Mutating a minibinder against GTP cyclohydrolase I

The target is GTP cyclohydrolase I from Calditrichota, possibly a single domain of it.

Target sequence: MADDLIVIRDIPFYSLCEHHLLPFFGKVHLAYIPRQNKVSGFSAITRLVDIFSRRLQIQERLTRQIANALMQFLDPRGVLVIVDAQQLCVSMRGTKKDSVRTVTRATRGEISPDCLPLLGFKTS

Starting binder sequence: DEEDEEDEEEEGDDLTEEEKRYVRRLIRFIRNWVRLGRRVLREEEKGGNAALVKRLKKLFKKAQKKYRKFFKKHIRKNRKRIKRYLKKILKQ

Computed backbone of the complex, before any changes:
Amino acid sequence: MADDLIVIRDIPFYSLCEHHLLPFFGKVHLAYIPRQNKVSGFSAITRLVDIFSRRLQIQERLTRQIANALMQFLDPRGVLVIVDAQQLCVSMRGTKKDSVRTVTRATRGEISPDCLPLLGFKTS
Amino acid sequence: DEEDEEDEEEEGDDLTEEEKRYVRRLIRFIRNWVRLGRRVLREEEKGGNAALVKRLKKLFKKAQKKYRKFFKKHIRKNRKRIKRYLKKILKQ
Repeated sequence: MADDLIVIRDIPFYSLCEHHLLPFFGKVHLAYIPRQNKVSGFSAITRLVDIFSRRLQIQERLTRQIANALMQFLDPRGVLVIVDAQQLCVSMRGTKKDSVRTVTRATRGEISPDCLPLLGFKTS
Repeated sequence: DEEDEEDEEEEGDDLTEEEKRYVRRLIRFIRNWVRLGRRVLREEEKGGNAALVKRLKKLFKKAQKKYRKFFKKHIRKNRKRIKRYLKKILKQ
């Protein structure tokens, strides 16, 4: 159970897959545990997400880069980042165009996956 | 190894002006497609006008089909050169 946990959900993003130049888009969810009351405003964190999203990307790398950048920017005790996105190439099968989503996760430092329900996901 | 047999080395030359036009169309198409997707999500969250949501989803699907056709015709064969250019212009 995380103490002093800060959760920011539903950060919209879009990016472009570097392998096929196909868009993927969706939401970033993140949580961190501050150290020494060092917290950040919502807009700074959303700008950080945008910086990495507005590149050619792979979803797993995007997730890791956001987590690493949050560790550097906030110096938190721990960070969890989830990227939940619709992938175009998976969505192009018949009539189920927007039903397939790919979820990636990155964790750094001292944070437990027990915070996943606060982000809208089940723990393993 | 076997997975890279069709990769040819592209020269380090910049894209032609025609190819730059295709890249600008690609970016503009992606922005519009993503904007439609975000609007669908927003309108669904409002629990609002079902007819609007249905129409927006139809436009989203149409944009996706157009993008795939455009990609196959203009981007796929020059993918490496276009990717290199995109990396350059998308960096901050």

All structures and binding effects described here are predicted by computer, not measured in a laboratory.

Trial 1. Does I75R reduce the binder's affinity for the target?

Result: Yes, predicted affinity falls. The mutation swaps a hydrophobic side chain in the binder's second helix for a charged one. Neither version has a reliable placement on the target, so contacts cannot explain the drop. The starting design stays.

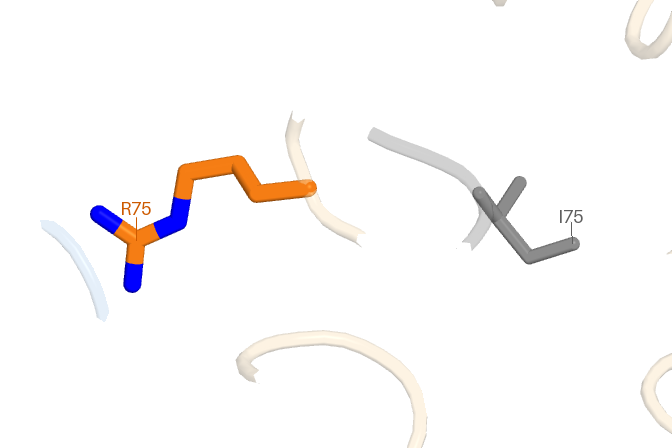
I75R, with the old binder overlaid on the new pose and no target residue near enough to draw; close-ups show old side chains in gray, new in orange and target residues in blue. These views use one predicted model apiece and draw its polar contacts as dashes; the text counts only contacts that most of the models share.

Trial 2. Is I75A+K83R best labelled beneficial, detrimental or neutral?

Result: Detrimental, by prediction. Alanine removes bulk from the binder's second helix, while arginine keeps a positive charge on the third. The placement remains uncertain, and both mutations are dropped.

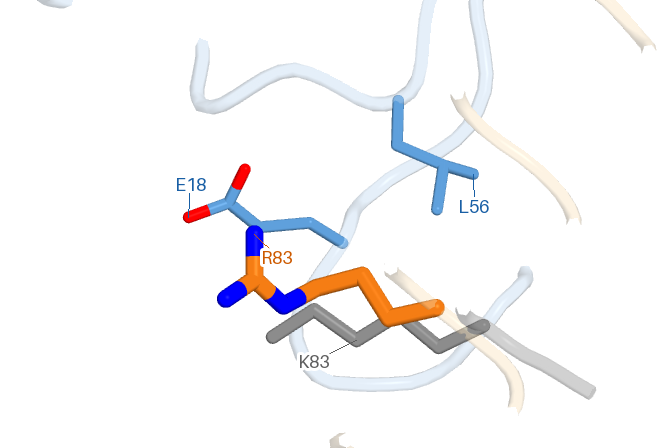
K83R with target E18 and L56.

Trial 3. Is F60L+L86Y expected to increase affinity?

Result: No, a decrease is expected. The binder's second helix loses an aromatic ring and its third gains one, with no trustworthy contacts to interpret. Neither mutation is kept.

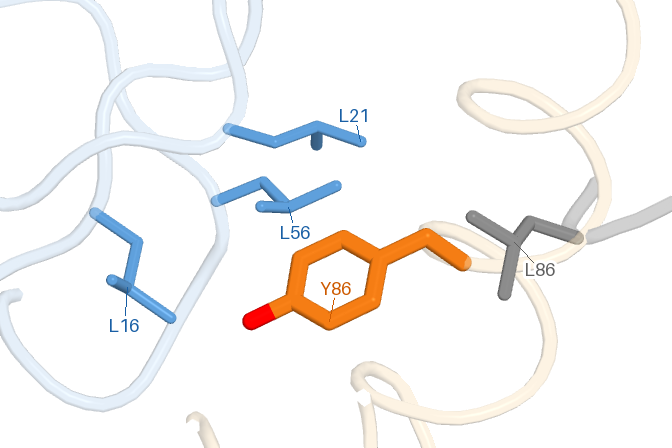
L86Y with target L16, L21 and L56, the old binder overlaid on the new pose.

Trial 4. If Q64Y were the only difference from the best design so far, would binding remain the same?

Result: No, it is predicted to weaken. A large aromatic replaces a polar amide in the binder's second helix without settling how the proteins meet. Glutamine stays.

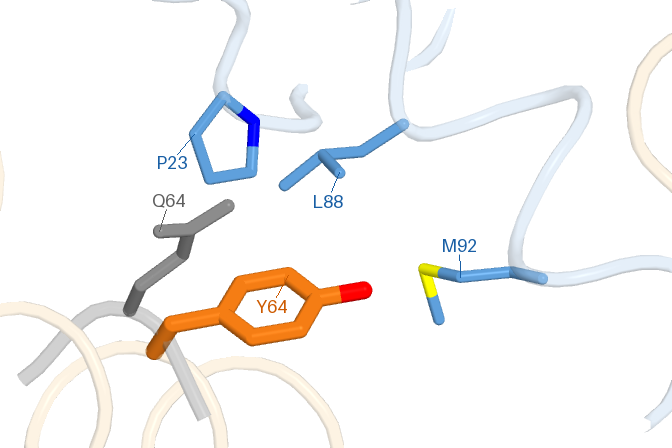
Q64Y with target P23, L88 and M92, the old binder overlaid on the new pose.

Trial 5. Does Q64M+K83Q lower affinity?

Result: Yes, computed affinity decreases. Binder position 64 becomes hydrophobic and position 83 loses its charge. With the pose still unresolved, the cause is unclear, and the pair is discarded.

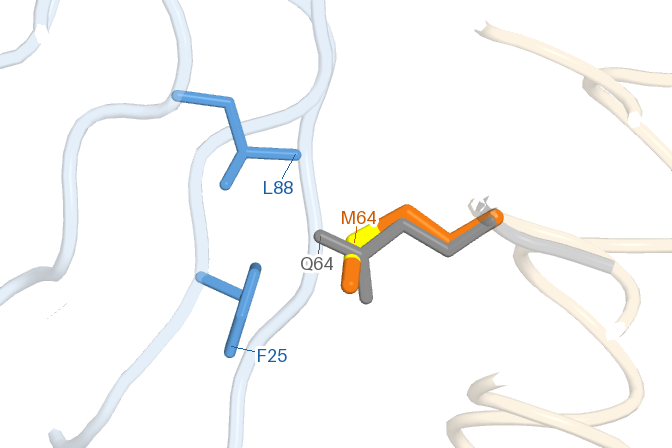
Q64M with target F25 and L88, the old binder overlaid on the new pose.

Trial 6. Which label fits Q64M+L90Y: beneficial, detrimental or neutral?

Result: Detrimental in the model. Pairing that methionine with a tyrosine near the end of the binder's third helix yields no dependable interface either. The starting design remains the best design so far.

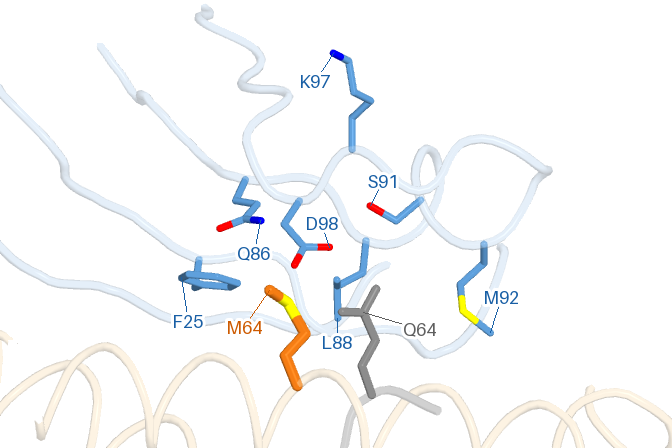
Q64M with target F25, Q86, L88, S91, M92, K97 and D98.

Trial 7. Should L26Y be expected to raise affinity?

Result: Yes, an increase is expected. Where the leucine version had no reliable pose, Y26 in the binder's first helix hydrogen-bonds to the backbone of target L21. Tyrosine carries a hydroxyl that leucine lacks, which may help fix the binder in place. L26Y is carried forward.

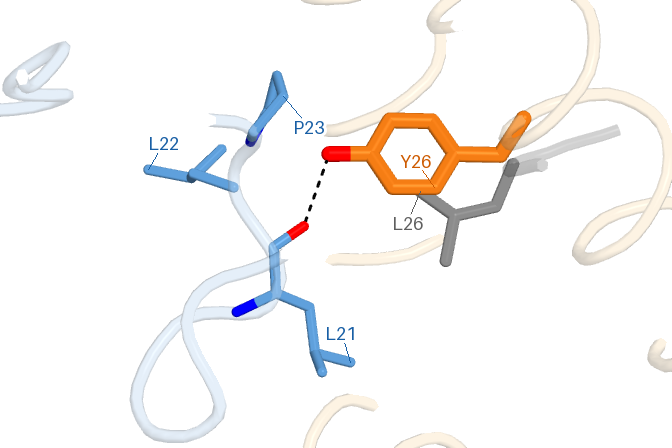
L26Y with target L21, L22 and P23.

Trial 8. With R38Q+F71Y added to the best design so far, would binding remain the same?

Result: No, it is predicted to strengthen. In the binder's first helix, R38 only grazed target P12, F13 and Y14, whereas Q38 rests against target F25. In the second helix, Y71 keeps phenylalanine's contact with target L22, adds packing against target H20 and hydrogen-bonds to that residue's backbone. Either mutation could supply the gain, and both are kept.

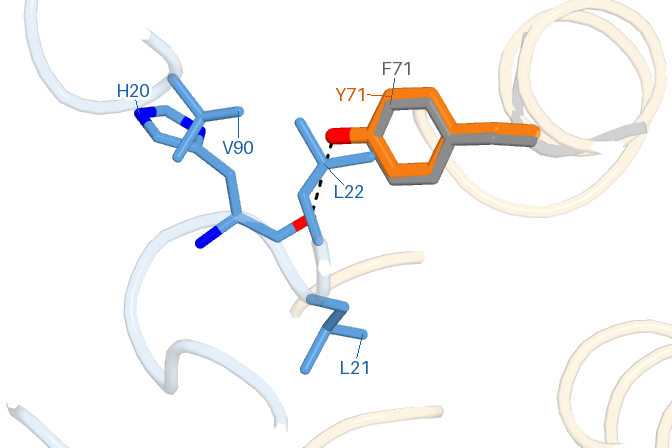
F71Y with target H20, L21, L22 and V90.

Trial 9. Does V34K reduce affinity?

Result: No, predicted affinity is about steady. Binder V34, in the first helix, lay against target Y14 and F25. Lysine keeps the Y14 contact but trades F25 for a salt bridge with target D50, and the pose shifts. Binder W33 and Y71 gain packing, while binder Q38 and K83 lose some and R31 loses its hydrogen bond to target Y14. The gains and losses seem to cancel, and valine stays.

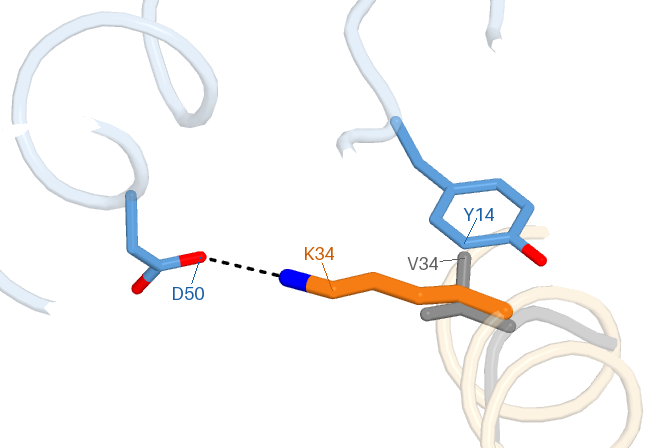
V34K with target Y14 and D50, the old binder overlaid on the new pose.

Trial 10. Would you call Y26L+K83E beneficial, detrimental or neutral?

Result: Strongly detrimental, as computed. Returning binder position 26 to leucine removes its hydrogen bond and packing with target L21. Binder E83 still touches target L56, as lysine did, but reverses the charge. Despite new contacts elsewhere, binder R31 and Y71 lose their hydrogen bonds. Trial 7 suggests that losing the tyrosine matters, though the glutamate may contribute. Both mutations are rejected.

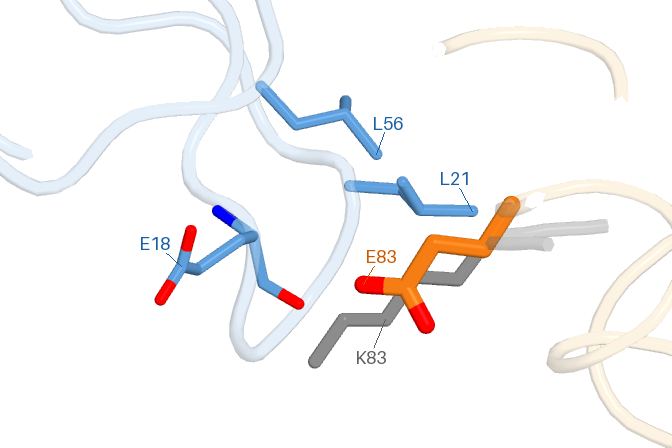
K83E with target E18, L21 and L56.

Trial 11. Is I30T expected to increase affinity?

Result: No, a decrease is expected. Like isoleucine, threonine at this site in the binder's first helix sits against target P23. It also hydrogen-bonds to target Y14, but binder R31 loses its own bond to that residue. Exchanging hydrogen bond partners probably does not repay the loss of hydrophobic bulk, and I30 is retained.

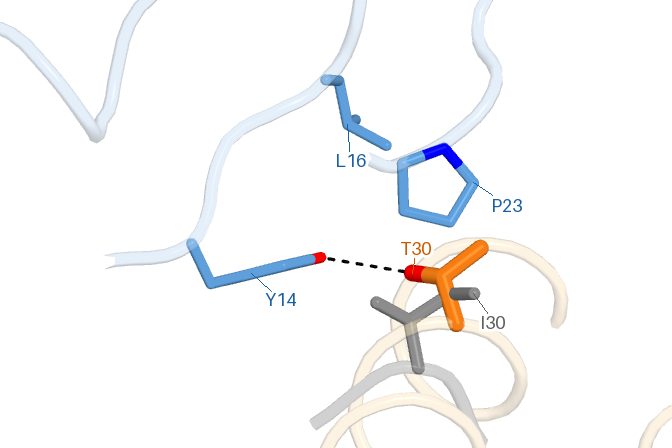
I30T with target Y14, L16 and P23.

Trial 12. If I75D+L86I were the only change, would binding remain the same?

Result: No, it is predicted to weaken sharply. Binder I75 packed against target L21, and binder L86 against target L21 and L56. After the mutations, the binder has no reliable pose. Aspartate is a poor partner for leucine, and isoleucine's different branching may also disturb the fit, but their effects cannot be separated. Neither is kept.

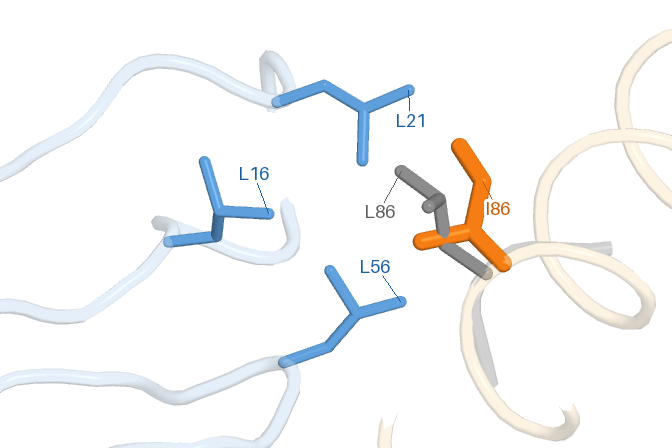
L86I with target L16, L21 and L56.

Trial 13. Does D1Y+K83W lower affinity?

Result: Yes, modelled affinity drops steeply, and the pose becomes uncertain. Binder D1, in the terminal loop, had no lasting target contact, whereas binder K83 lay against target L56. That makes the bulky tryptophan the likelier cause, though it is not tested alone. The pair is discarded.

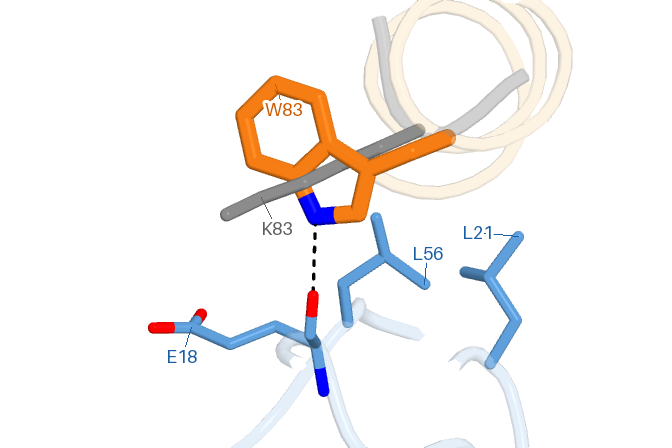
K83W with target E18, L21 and L56.

Trial 14. Choose a label for L41N: beneficial, detrimental or neutral.

Result: Beneficial, by prediction. L41, in the binder's first helix, only brushed target F25, and asparagine lightly touches both F25 and target Q86. Elsewhere, binder R68 gains a hydrogen bond to the backbone of target S91, and binder Y71 stops packing against target H20. A small amide may suit the neighbouring glutamine, but such faint contacts do not fully explain the gain. L41N joins the best design so far.

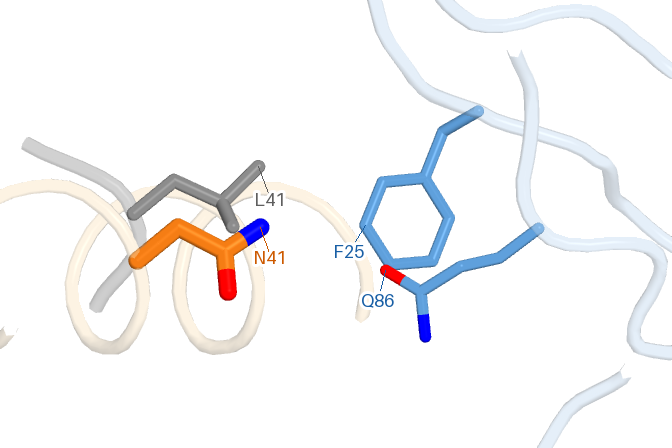
L41N with target F25 and Q86.

Trial 15. Is Q38M expected to raise affinity?

Result: No, little change is expected. Methionine keeps glutamine's packing against target F25 and adds target F13, while binder R68 loses its bond to target S91. Extra hydrophobic contact here brings no apparent net benefit, so Q38 stays.

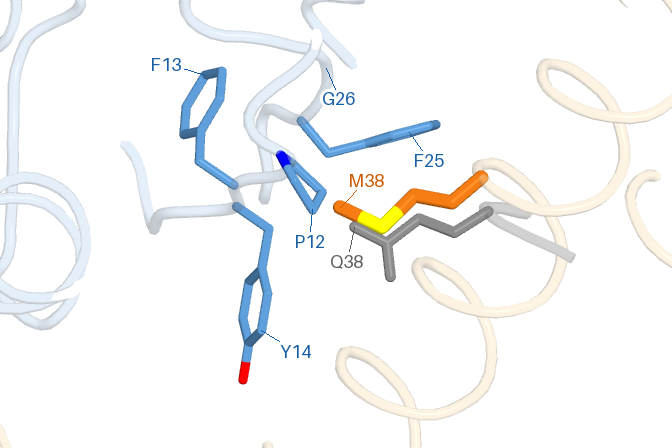
Q38M with target P12, F13, Y14, F25 and G26.

Trial 16. If Y71R were the only difference, would binding remain the same?

Result: Yes, it is predicted to stay about the same. Arginine reproduces tyrosine's hydrogen bond to the backbone of target H20 and its packing against target L22. Binder E3 and Y67 gain contacts, and binder R68 loses its bond to target S91. Reach and a hydrogen bond donor seem to matter more here than a ring. Y71 is retained.

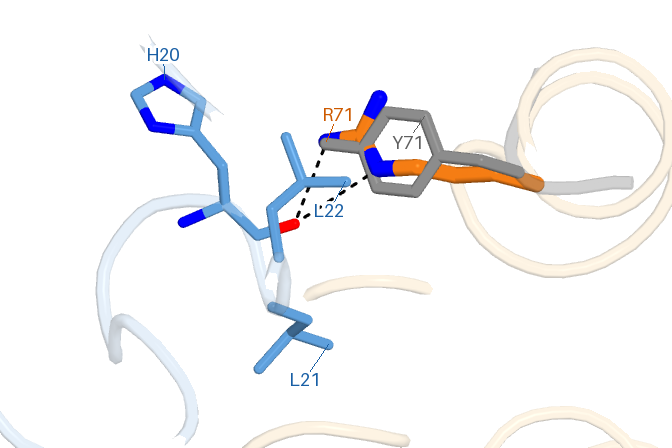
Y71R with target H20, L21 and L22.

Trial 17. Does Y67H+K87S reduce affinity?

Result: No, predicted affinity increases. In the binder's second helix, Y67 packed against target L22, P23 and M92, while the smaller histidine only skims M92. In the third helix, S87 grazes target L56 as lysine did. Binder Q38 and R79 gain hydrogen bonds to the backbones of target F13 and H19, respectively, although binder L86 leaves target L56 and binder R31 nears the like-charged target R54. Smaller side chains may let the helices settle differently, but neither mutation can be credited alone. Both are carried forward.

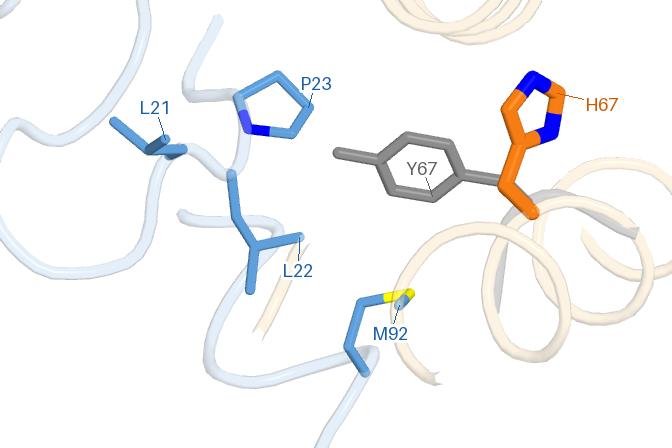
Y67H with target L21, L22, P23 and M92.

Trial 18. Is R31L beneficial, detrimental or neutral?

Result: Detrimental in the model. Leucine in the binder's first helix keeps the packing against target Y14 and removes the positive charge near target R54, but it cannot hydrogen-bond to Y14. Binder V34 and L86 gain packing, while binder I30 loses some and binder Q38 and K83 lose their bonds to the target backbone. Arginine's hydrogen bonding appears to outweigh any repulsion, so R31 stays.

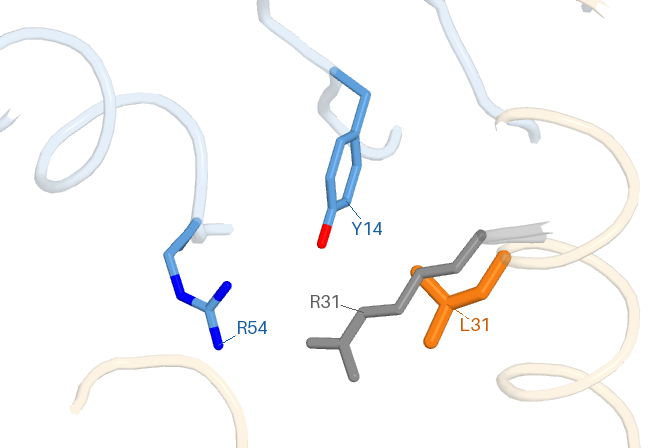
R31L with target Y14 and R54.

The best design overall comes from trial 17 and carries L26Y+R38Q+L41N+Y67H+F71Y+K87S. It is predicted to bind far better than the starting design, with a confidently modelled interface.

Final binder sequence: DEEDEEDEEEEGDDLTEEEKRYVRRYIRFIRNWVRLGQRVNREEEKGGNAALVKRLKKLFKKAQKKHRKFYKKHIRKNRKRIKRYLSKILKQ

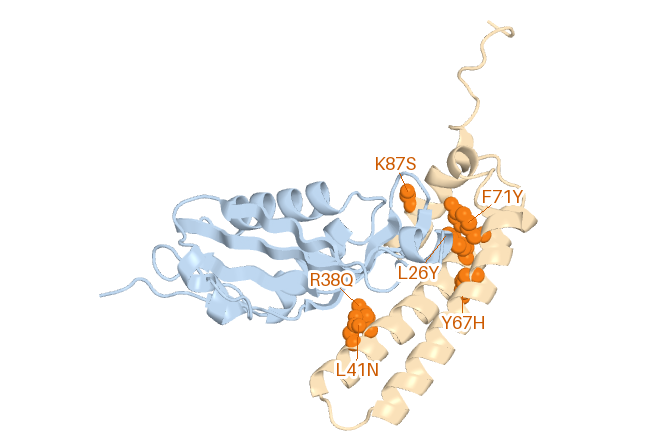
The whole final complex, with the target in pale blue, the binder in pale orange and side chains that differ from the start as orange spheres.

The predictions favor a binder that covers the target's hydrophobic strand residues. Binder I30 and V34 share target Y14, I30 and W33 share target P23, and V34 and F60 meet target F25. Binder I82 lies against target L21, and binder L90 against target Y14 and L16. Hydrophobic side chains suit these positions, although lysine is tolerated at 34.

Around that packing, the predictions favor side chains that hydrogen-bond to exposed target backbone: tyrosine at binder position 26 for target L21, tyrosine or arginine at 71 for target H20, R79 for target H19 and K83 for target E18. Binder Q38 does the same for target F13, though methionine served about as well in an earlier design. Binder R31 and N41 bond to target Y14 and Q86, while binder E45 and K61 form salt bridges with target K27 and D98, respectively.

The predictions argue against threonine at binder position 30 and leucine at 26 or 31. Replacing binder I75, L86 or K83 also looks risky, though most of that evidence comes from paired mutations. A new contact is worth judging by what the rest of the interface gives up to make it.